Designing a nanobody against the S1 domain of polyribonucleotide nucleotidyltransferase

The starting design is a nanobody of 117 residues: EVQLVESGGGLVQPGGSLTLSCAASGFTSDIDIMAWYRQAPGKKRELVAYIDDDGETYYMKSVKGRFTISRDNAKNSVYLQMNSLRAEDTAVYYCAALVFLDREDYWGQGTLVTVSS

It sits against the strands and loops of the S1 motif domain of polyribonucleotide nucleotidyltransferase from Nitratidesulfovibrio vulgaris: GKNYTGKVRKVLEIGAIVEILPNLEALVHISQLDTNRVEQASDVARLGEDMVVKVIEINGDRIRASRKAVLLEEQ

The two are predicted to dock like this:
């Protein structure tokens, strides 16, 4: 449930990989990239940019995070 | 070797139905997201629907209510039930899979769906 300022390390078609801490990456699913529908991840995520995300799930070595959750908090 | 193989495309009349299938093989890590994309002649490939490993789904606006995505994690397969088909749904449909631990998405070769009288 914590917010992290992460750095976009890979932009895929259906999601983005964001480094939230050194050597710790999280997946941001395309549905979680914006409050509005996103057609492709590259519309809102660029390699090397900072992105504030909230960790929403940890499942073993897989971490899921949400930019949408952060944007909704800012409202 | 990692493979995604689509099947189930064909010619169908407007208002008809088709079921697309995609079988994934050769994956050693869990598939985080499976998706269907489509590309009509002269157009960009567009996201149709996706389903994650928890069963959460998303649909593009023009297909919501008509198409249903589902997956069988035991078989590493994803399906797209397409109902009430329209001419605008004519496209090559591609299966895609995102594997977080691989840091990659993977794509099939596509299956053609033609909706025509």
């Amino acid at each position: 449930g914590k917010n992290y300022t992460g750095k976009v390390r890979k932009v895929l078609e259906i999601g983005a990989i964001v480094e939230i801490l050194p050597n710790l990456e999280a997946l941001v699913h395309i549905s979680q990239l914006d409050t509005n529908r996103v057609e492709q991840a590259s519309d809102v995520a660029r390699l090397g940019e900072d992105m504030v995300v909230k960790v929403i799930e940890i499942n073993g070595d897989r971490i899921r995070a949400s930019r949408k959750a952060v944007l909704l908090e800012e409202q | 070797e990692v493979q995604l193989v689509e099947s189930g495309g064909g010619l169908v009349q407007p208002g008809g139905s088709l079921t697309l299938s995609c079988a994934a093989s050769g994956f050693t890590s869990d598939i985080d997201i499976m998706a269907w994309y489509r590309q009509a002649p002269g157009k960009k490939r567009e996201l149709v629907a996706y389903i994650d490993d928890d069963g959460e789904t998303y649909y593009m606006k023009s297909v919501k209510g008509r198409f249903t995505i589902s997956r069988d994690n035991a078989k590493n397969s994803v399906y797209l039930q397409m109902n009430s088909l329209r001419a605008e749904d004519t496209a090559v449909y591609y299966c895609a899979a995102l594997v977080f631990l691989d840091r990659e998405d993977y794509w099939g070769q596509g299956t053609l769906v033609t909706v025509s009288s």

Numbering runs sequentially along each chain, with no antibody scheme, and residues are the nanobody's unless marked as the target's. In the first two binding loops, CDR1 and CDR2, Asp30, Asp32, Asp52 and Asp53 form salt bridges with target Arg62 or Arg64. In CDR3, Leu98 and Phe100 cover a hydrophobic patch that includes target Ile14, Ile17 and Leu27, while Arg103 and Glu104 pair with target Glu25 and Lys10, respectively. All structures and binding outcomes here are computed predictions, with no measurements behind them.

1. Problem: Asp54 in CDR2 lies near a like charge, target Glu57. Is mutating aspartate 54 to serine predicted to harm or help the complex? Solution: Neither; it is roughly neutral, and the starting design stays. Ser54 makes no lasting contact with the target, which suggests that the repulsion it removes costs little overall.

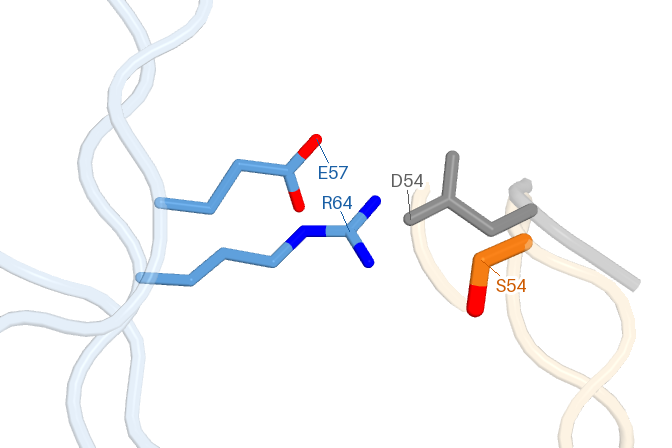
Aspartate 54 (gray) to serine (orange), with target Glu57 and Arg64 in blue. In every panel, a dashed line is a polar contact in that particular model; the text goes by what most predictions agree on, which may be fewer bonds.

2. Problem: Tyr50 in CDR2 rests against target His29 and Ser31. Which better describes the tyrosine 50 to lysine design: a stronger predicted binder than the best design so far, or a weaker one? Solution: Neither; it is about equivalent, so tyrosine stays. Lys50 touches target His29 and hydrogen bonds to it, perhaps offsetting the lost contact with target Ser31.

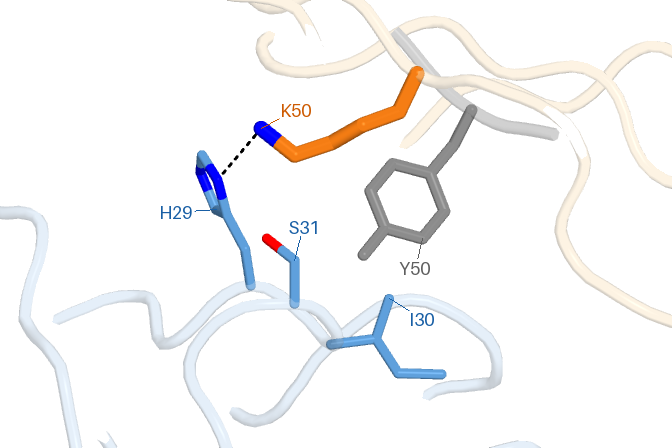
Tyrosine 50 to lysine, with target His29, Ile30 and Ser31.

3. Problem: Tyr58 in CDR2 leans on target Ser31. Should mutating tyrosine 58 to aspartate be considered a predicted downgrade from the best design so far? Solution: No, an upgrade, and it is carried forward. Asp58 forms a salt bridge with Arg37 in a target loop. Pairing with that positive charge appears to be worth more than resting a ring on a small polar residue.

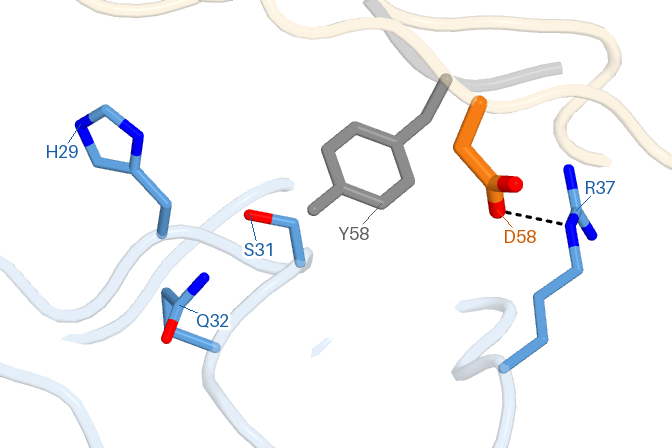
Tyrosine 58 to aspartate, with target Ser31, Gln32 and Arg37.

4. Problem: Phe100 in CDR3 nestles among target Ile17, Glu25, Ala26, Leu27 and Arg62. Is mutating phenylalanine 100 to threonine harmful or helpful to the modelled complex? Solution: Harmful, so phenylalanine stays. Thr100 reaches only target Leu27, while Asp32 loses its contact with that leucine and Arg103 comes off target Ile17. A small polar side chain probably leaves bare much of the surface that the ring covers.

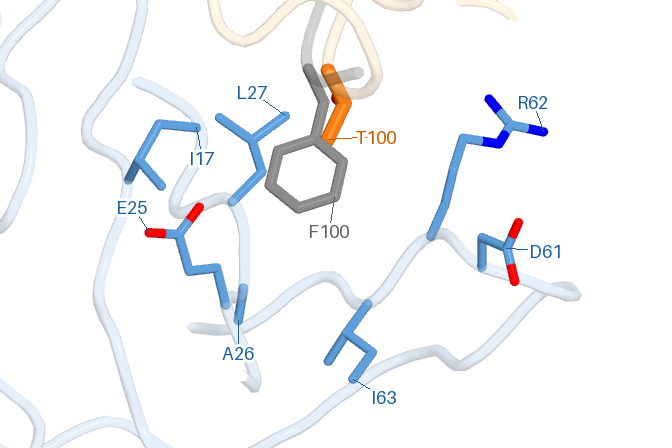
Phenylalanine 100 to threonine, with target Ile17, Glu25, Leu27 and Arg62.

5. Problem: Glu56 in CDR2 has no regular partner on the target. Is the glutamate 56 to arginine design expected to bind more strongly or more weakly than the best design so far? Solution: Neither; predicted binding is about the same, and the mutation is dropped. Arg56 comes near the like charge of target Arg64, but a flexible side chain may accommodate that at little cost.

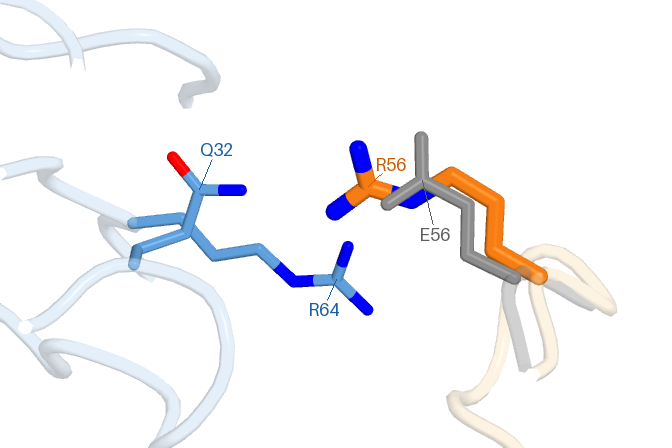
Glutamate 56 to arginine, with target Gln32 and Arg64.

6. Problem: Ile33 in CDR1 touches target Ile14 and His29. Does mutating isoleucine 33 to leucine count as a predicted downgrade? Solution: No, an upgrade, and this becomes the best design so far. Leu33 touches only target His29. Elsewhere, Asp30 settles against target Arg62 and Tyr37 hydrogen bonds to the backbone of target Glu39, although Leu98 leaves target Leu12. Leucine's own contacts do not explain the gain; staying hydrophobic while branching farther from the backbone may let its neighbours sit better.

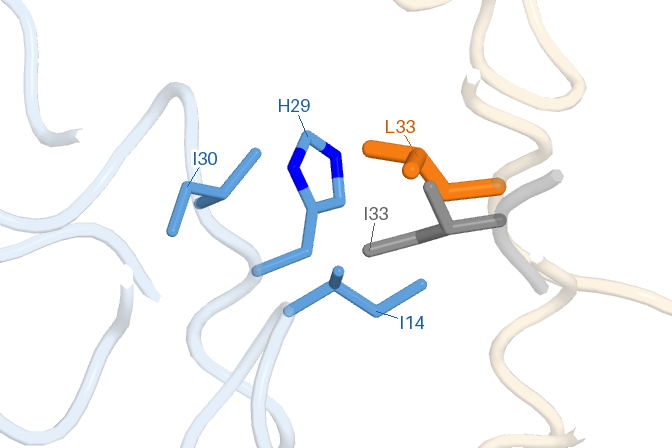
Isoleucine 33 to leucine, with target Ile14, His29 and Ile30.

7. Problem: The ring of Phe100 lies across the target's strands, meeting Ile17, Glu25, Ala26, Leu27 and Arg62 there. Is mutating phenylalanine 100 to valine predicted to be harmful or helpful? Solution: Very harmful, and it is not kept. Val100 retains only target Leu27. Asp30 loses its salt bridge to target Arg62 and Asp32 comes off target Leu27, though Asp105 gains target Leu12. Hydrophobic character without the ring's reach seems insufficient.

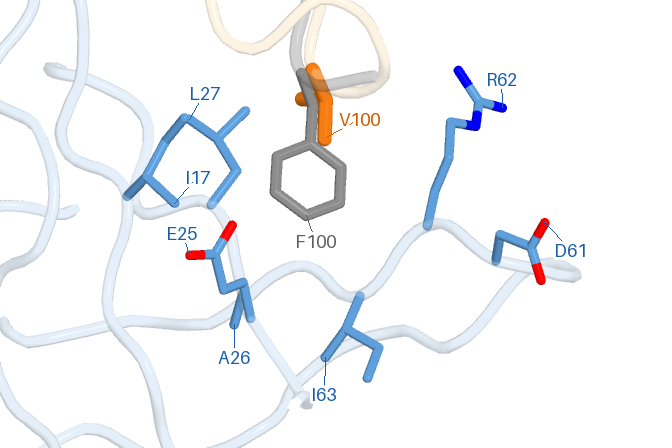
Phenylalanine 100 to valine, with target Ile17, Ala26, Leu27 and Arg62.

8. Problem: Leu98 in CDR3 presses against target Ile14 and Leu27. Does mutating leucine 98 to valine give a stronger or a weaker predicted binder? Solution: A weaker one, so leucine stays. Val98 touches the same residues, but Leu47 parts from target Ile30 and Asp52 loses its salt bridge to target Arg64. The shorter side chain may keep its partners only by shifting the nanobody.

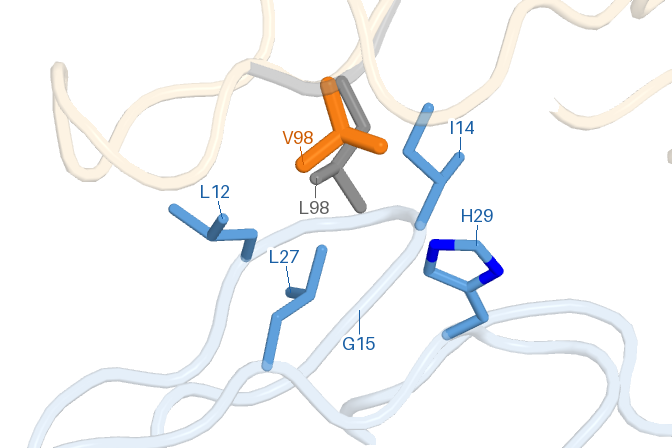
Leucine 98 to valine, with target Leu12, Ile14 and Leu27.

9. Problem: Leu33 rests on target His29. Should the leucine 33 to threonine design be considered a downgrade from the best design so far? Solution: Yes, a large predicted downgrade, and leucine remains. Thr33 touches target Ile14 and His29 and even hydrogen bonds to the histidine. However, Asp30 loses its hold on target Arg62, and Tyr37 its hydrogen bond to target Glu39. A small polar residue branched close to the backbone may gain local contacts at the expense of the surrounding fit.

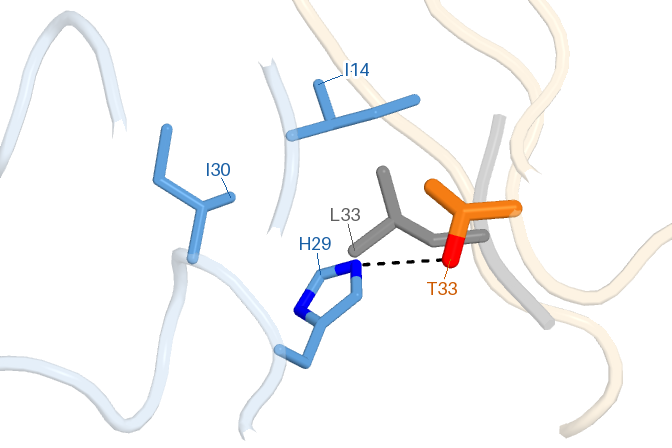
Leucine 33 to threonine, with target Ile14, His29 and Ile30.

10. Problem: Asp105 in CDR3 lies against target Glu13 and Ile14 and hydrogen bonds to their backbone. Is mutating aspartate 105 to glutamate harmful or helpful to the modelled complex? Solution: Harmful, so it is set aside. Glu105 keeps those hydrogen bonds and lies against target Leu12 and Glu13. Leu33 and Leu98 gain hydrophobic contacts, while Arg103 draws away from target Lys10. The contacts give no clear cause, but the longer side chain may place its negative charge less favourably beside target Glu13.

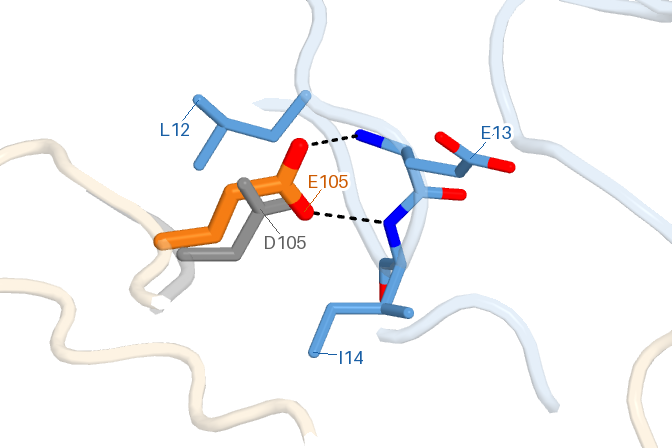
Aspartate 105 to glutamate, with target Leu12, Glu13 and Ile14.

11. Problem: Leu98 meets the hydrophobic side chains of target Ile14 and Leu27. Which better describes the leucine 98 to tryptophan design: a stronger predicted binder, or a weaker one? Solution: A far weaker one, and it is discarded. The modelling finds no reliable placement for it, so its contacts are uncertain. The bulky indole ring probably overfills a space that suits leucine.

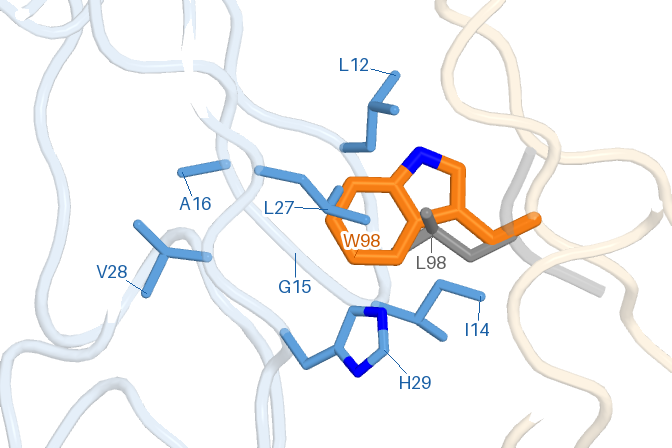
Leucine 98 to tryptophan, with target Ile14, Gly15, Leu27 and His29.

12. Problem: Ala97, at the base of CDR3, only grazes target Ile14. Is mutating alanine 97 to leucine a predicted downgrade from the best design so far? Solution: Yes, a severe one, so alanine stays. No trustworthy arrangement of the complex emerges. Slight contact with the target need not mean spare room, and leucine may crowd the nanobody's own structure beneath the loop.

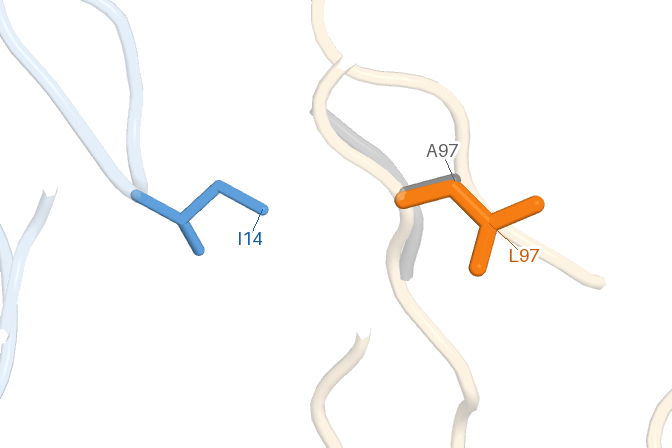
Alanine 97 to leucine, overlaid on the earlier design's pose, with target Ile14.

13. Problem: Asp105 holds the backbone of the target's loop at Glu13 and Ile14. Is mutating aspartate 105 to tyrosine expected to harm or help the complex? Solution: It is predicted to do great harm and is not kept. The nanobody's position becomes too uncertain for contacts to be read. Plausibly, a large rigid ring cannot fit against this loop while preserving the hydrogen bonds.

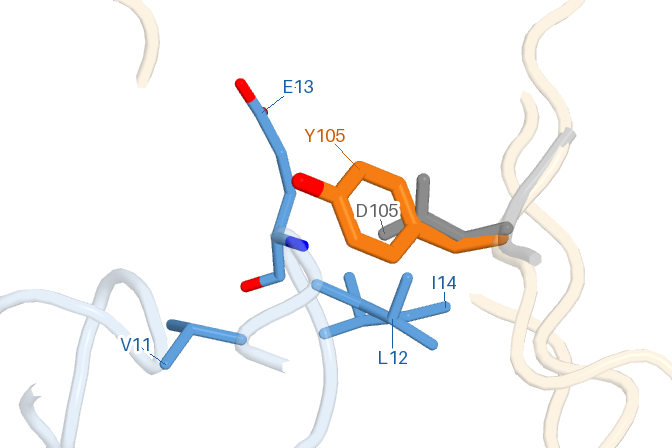
Aspartate 105 to tyrosine, overlaid on the earlier design's pose, with target Leu12, Glu13 and Ile14.

14. Problem: Asp32 in CDR1 touches target Leu27 and forms a salt bridge with target Arg62. Does mutating aspartate 32 to tyrosine make predicted binding stronger or weaker? Solution: Much weaker, and aspartate remains. Tyr32 lies against target Leu27, His29 and Arg64, but the salt bridge is gone, as are those from Asp52 to target Arg64 and from Asp53 to target Arg62. The neutral ring seems to disrupt a network of paired charges.

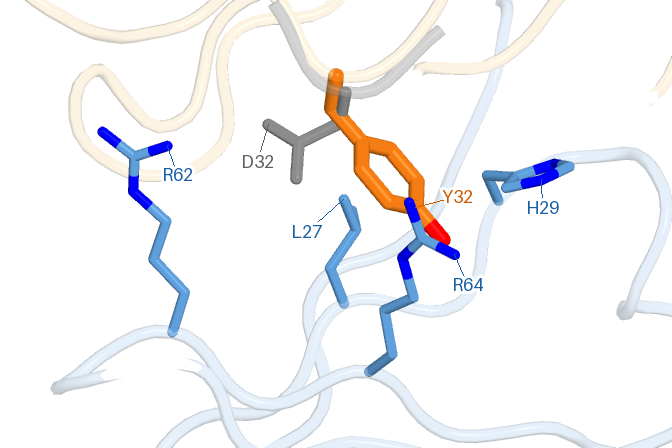
Aspartate 32 to tyrosine, with target Leu27, His29, Arg62 and Arg64.

15. Problem: Ser29 in CDR1 makes no consistent contact with the target. Should mutating serine 29 to phenylalanine be considered a predicted downgrade? Solution: Yes, a large one, so serine stays. The design has no dependable modelled placement, and contacts do not explain the result. One possibility is that the ring reshapes the loop carrying Asp30 and Asp32.

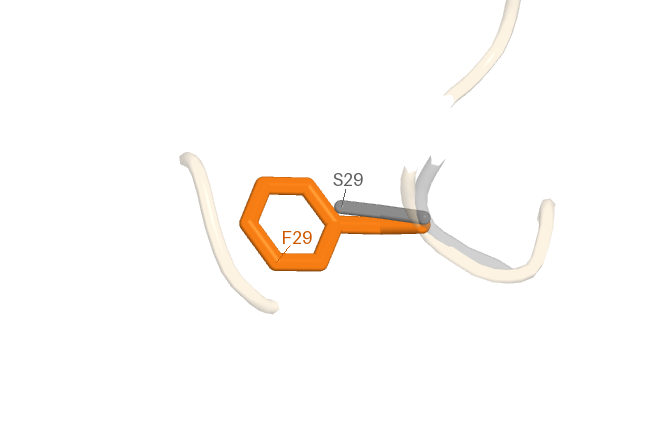
Serine 29 to phenylalanine, overlaid on the earlier design's pose, with no target residue near enough to draw.

16. Problem: Asp105 sits against target Glu13 and Ile14, hydrogen bonded to their backbone. Is mutating aspartate 105 to glutamine harmful or helpful to the modelled complex? Solution: Helpful, and it is carried forward. Gln105 keeps those contacts and adds target Leu12. Leu33 and Leu47 now meet target Ile14, and Leu98 meets target Leu12, although Tyr37 lets go of target Glu39 and Leu47 of target Ile30 and Arg37. Glutamate has similar reach yet fares worse, so the likely advantage is hydrogen bonding without a negative charge beside target Glu13.

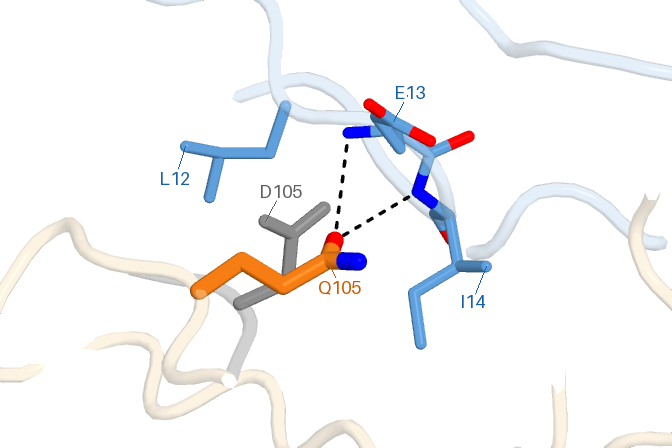
Aspartate 105 to glutamine, with target Leu12, Glu13 and Ile14.

17. Problem: Asp53 in CDR2 forms a salt bridge with target Arg62. Is the aspartate 53 to leucine design a stronger or a weaker predicted binder than the best design so far? Solution: A weaker one, so aspartate stays. Leu53 merely brushes target Arg62, and Leu101 loses contact with that arginine too. The likely cost is the charge pairing, which a hydrocarbon side chain cannot supply.

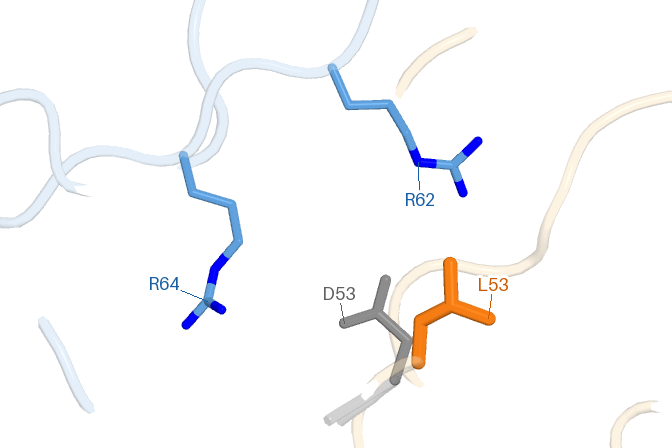
Aspartate 53 to leucine, with target Arg62 and Arg64.

18. Problem: Phe100 covers target Ile17, Glu25, Ala26, Leu27 and Arg62. Does mutating phenylalanine 100 to isoleucine amount to a predicted downgrade? Solution: Yes, a steep one, and phenylalanine is retained. The complex cannot be modelled with confidence, leaving no new contacts to interpret. Together with threonine and valine, this suggests that compact branched side chains cannot replace the broad, flat ring.

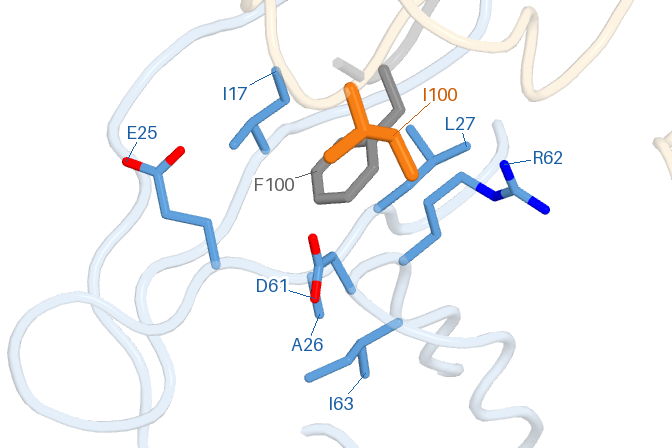
Phenylalanine 100 to isoleucine, with target Ile17, Glu25, Leu27 and Arg62.

19. Problem: Asp32 pairs with target Arg62 while resting on target Leu27. Is mutating aspartate 32 to methionine predicted to be harmful or helpful? Solution: Very harmful, and it is dropped. Met32 touches target Leu27, Arg62 and Arg64 but forms no salt bridge. Asp30 no longer rests against target Arg62, nor Leu33 against target His29, and a new bridge from Lys44 to target Glu39 does not compensate. As with tyrosine, wider contact seems a poor exchange for the negative charge.

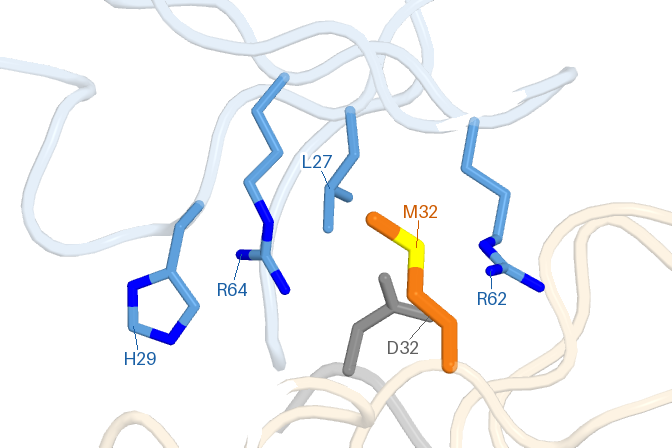
Aspartate 32 to methionine, with target Leu27, His29, Arg62 and Arg64.

The best design overall combines tyrosine 58 to aspartate, isoleucine 33 to leucine and aspartate 105 to glutamine. It is predicted to bind far better than the starting design, and its interface is modelled with confidence.

Its sequence is: EVQLVESGGGLVQPGGSLTLSCAASGFTSDIDLMAWYRQAPGKKRELVAYIDDDGETDYMKSVKGRFTISRDNAKNSVYLQMNSLRAEDTAVYYCAALVFLDREQYWGQGTLVTVSS

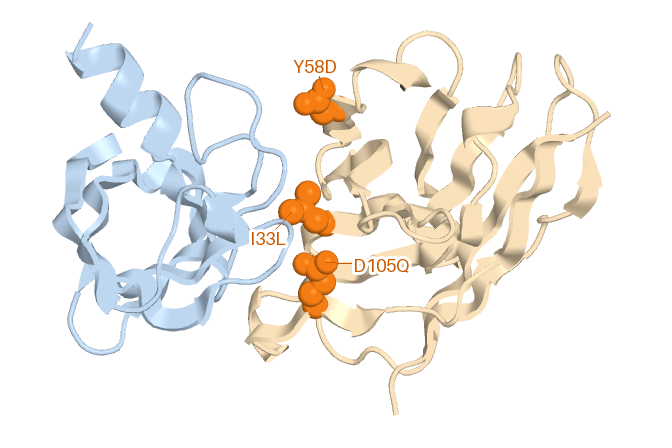
The whole final complex, with the target in pale blue, the nanobody in pale orange and the side chains that differ from the start as orange spheres.

What does this target want from a binder? The predictions favour a closely fitted hydrophobic centre. Phe100 supplies an aromatic ring over target Ile17 and Leu27, Leu98 a medium-sized side chain against target Leu12, Ile14, Gly15 and Leu27, and Leu33 a nonpolar partner for target Ile14 and His29.

Around that centre, they favour acidic side chains facing the target's arginines: Asp30, Asp32 and Asp53 for target Arg62, Asp52 for target Arg64, and Asp58 for target Arg37. The case for Asp30 and Asp52 rests on modelled contacts alone, as does that for Arg103 and Glu104 opposite target Glu25 and Lys10. Beside target Glu13, the preferred residue at position 105 is glutamine, a neutral amide that hydrogen bonds to the loop's backbone.

Positions 50, 54 and 56 each tolerate the mutation tried. The predictions disfavour smaller branched residues at 100, valine or tryptophan at 98, threonine at 33, glutamate or tyrosine at 105, and loss of the negative charge at 32 or 53. They also disfavour added bulk at 29 and 97, even though those small residues make little or no contact with the target.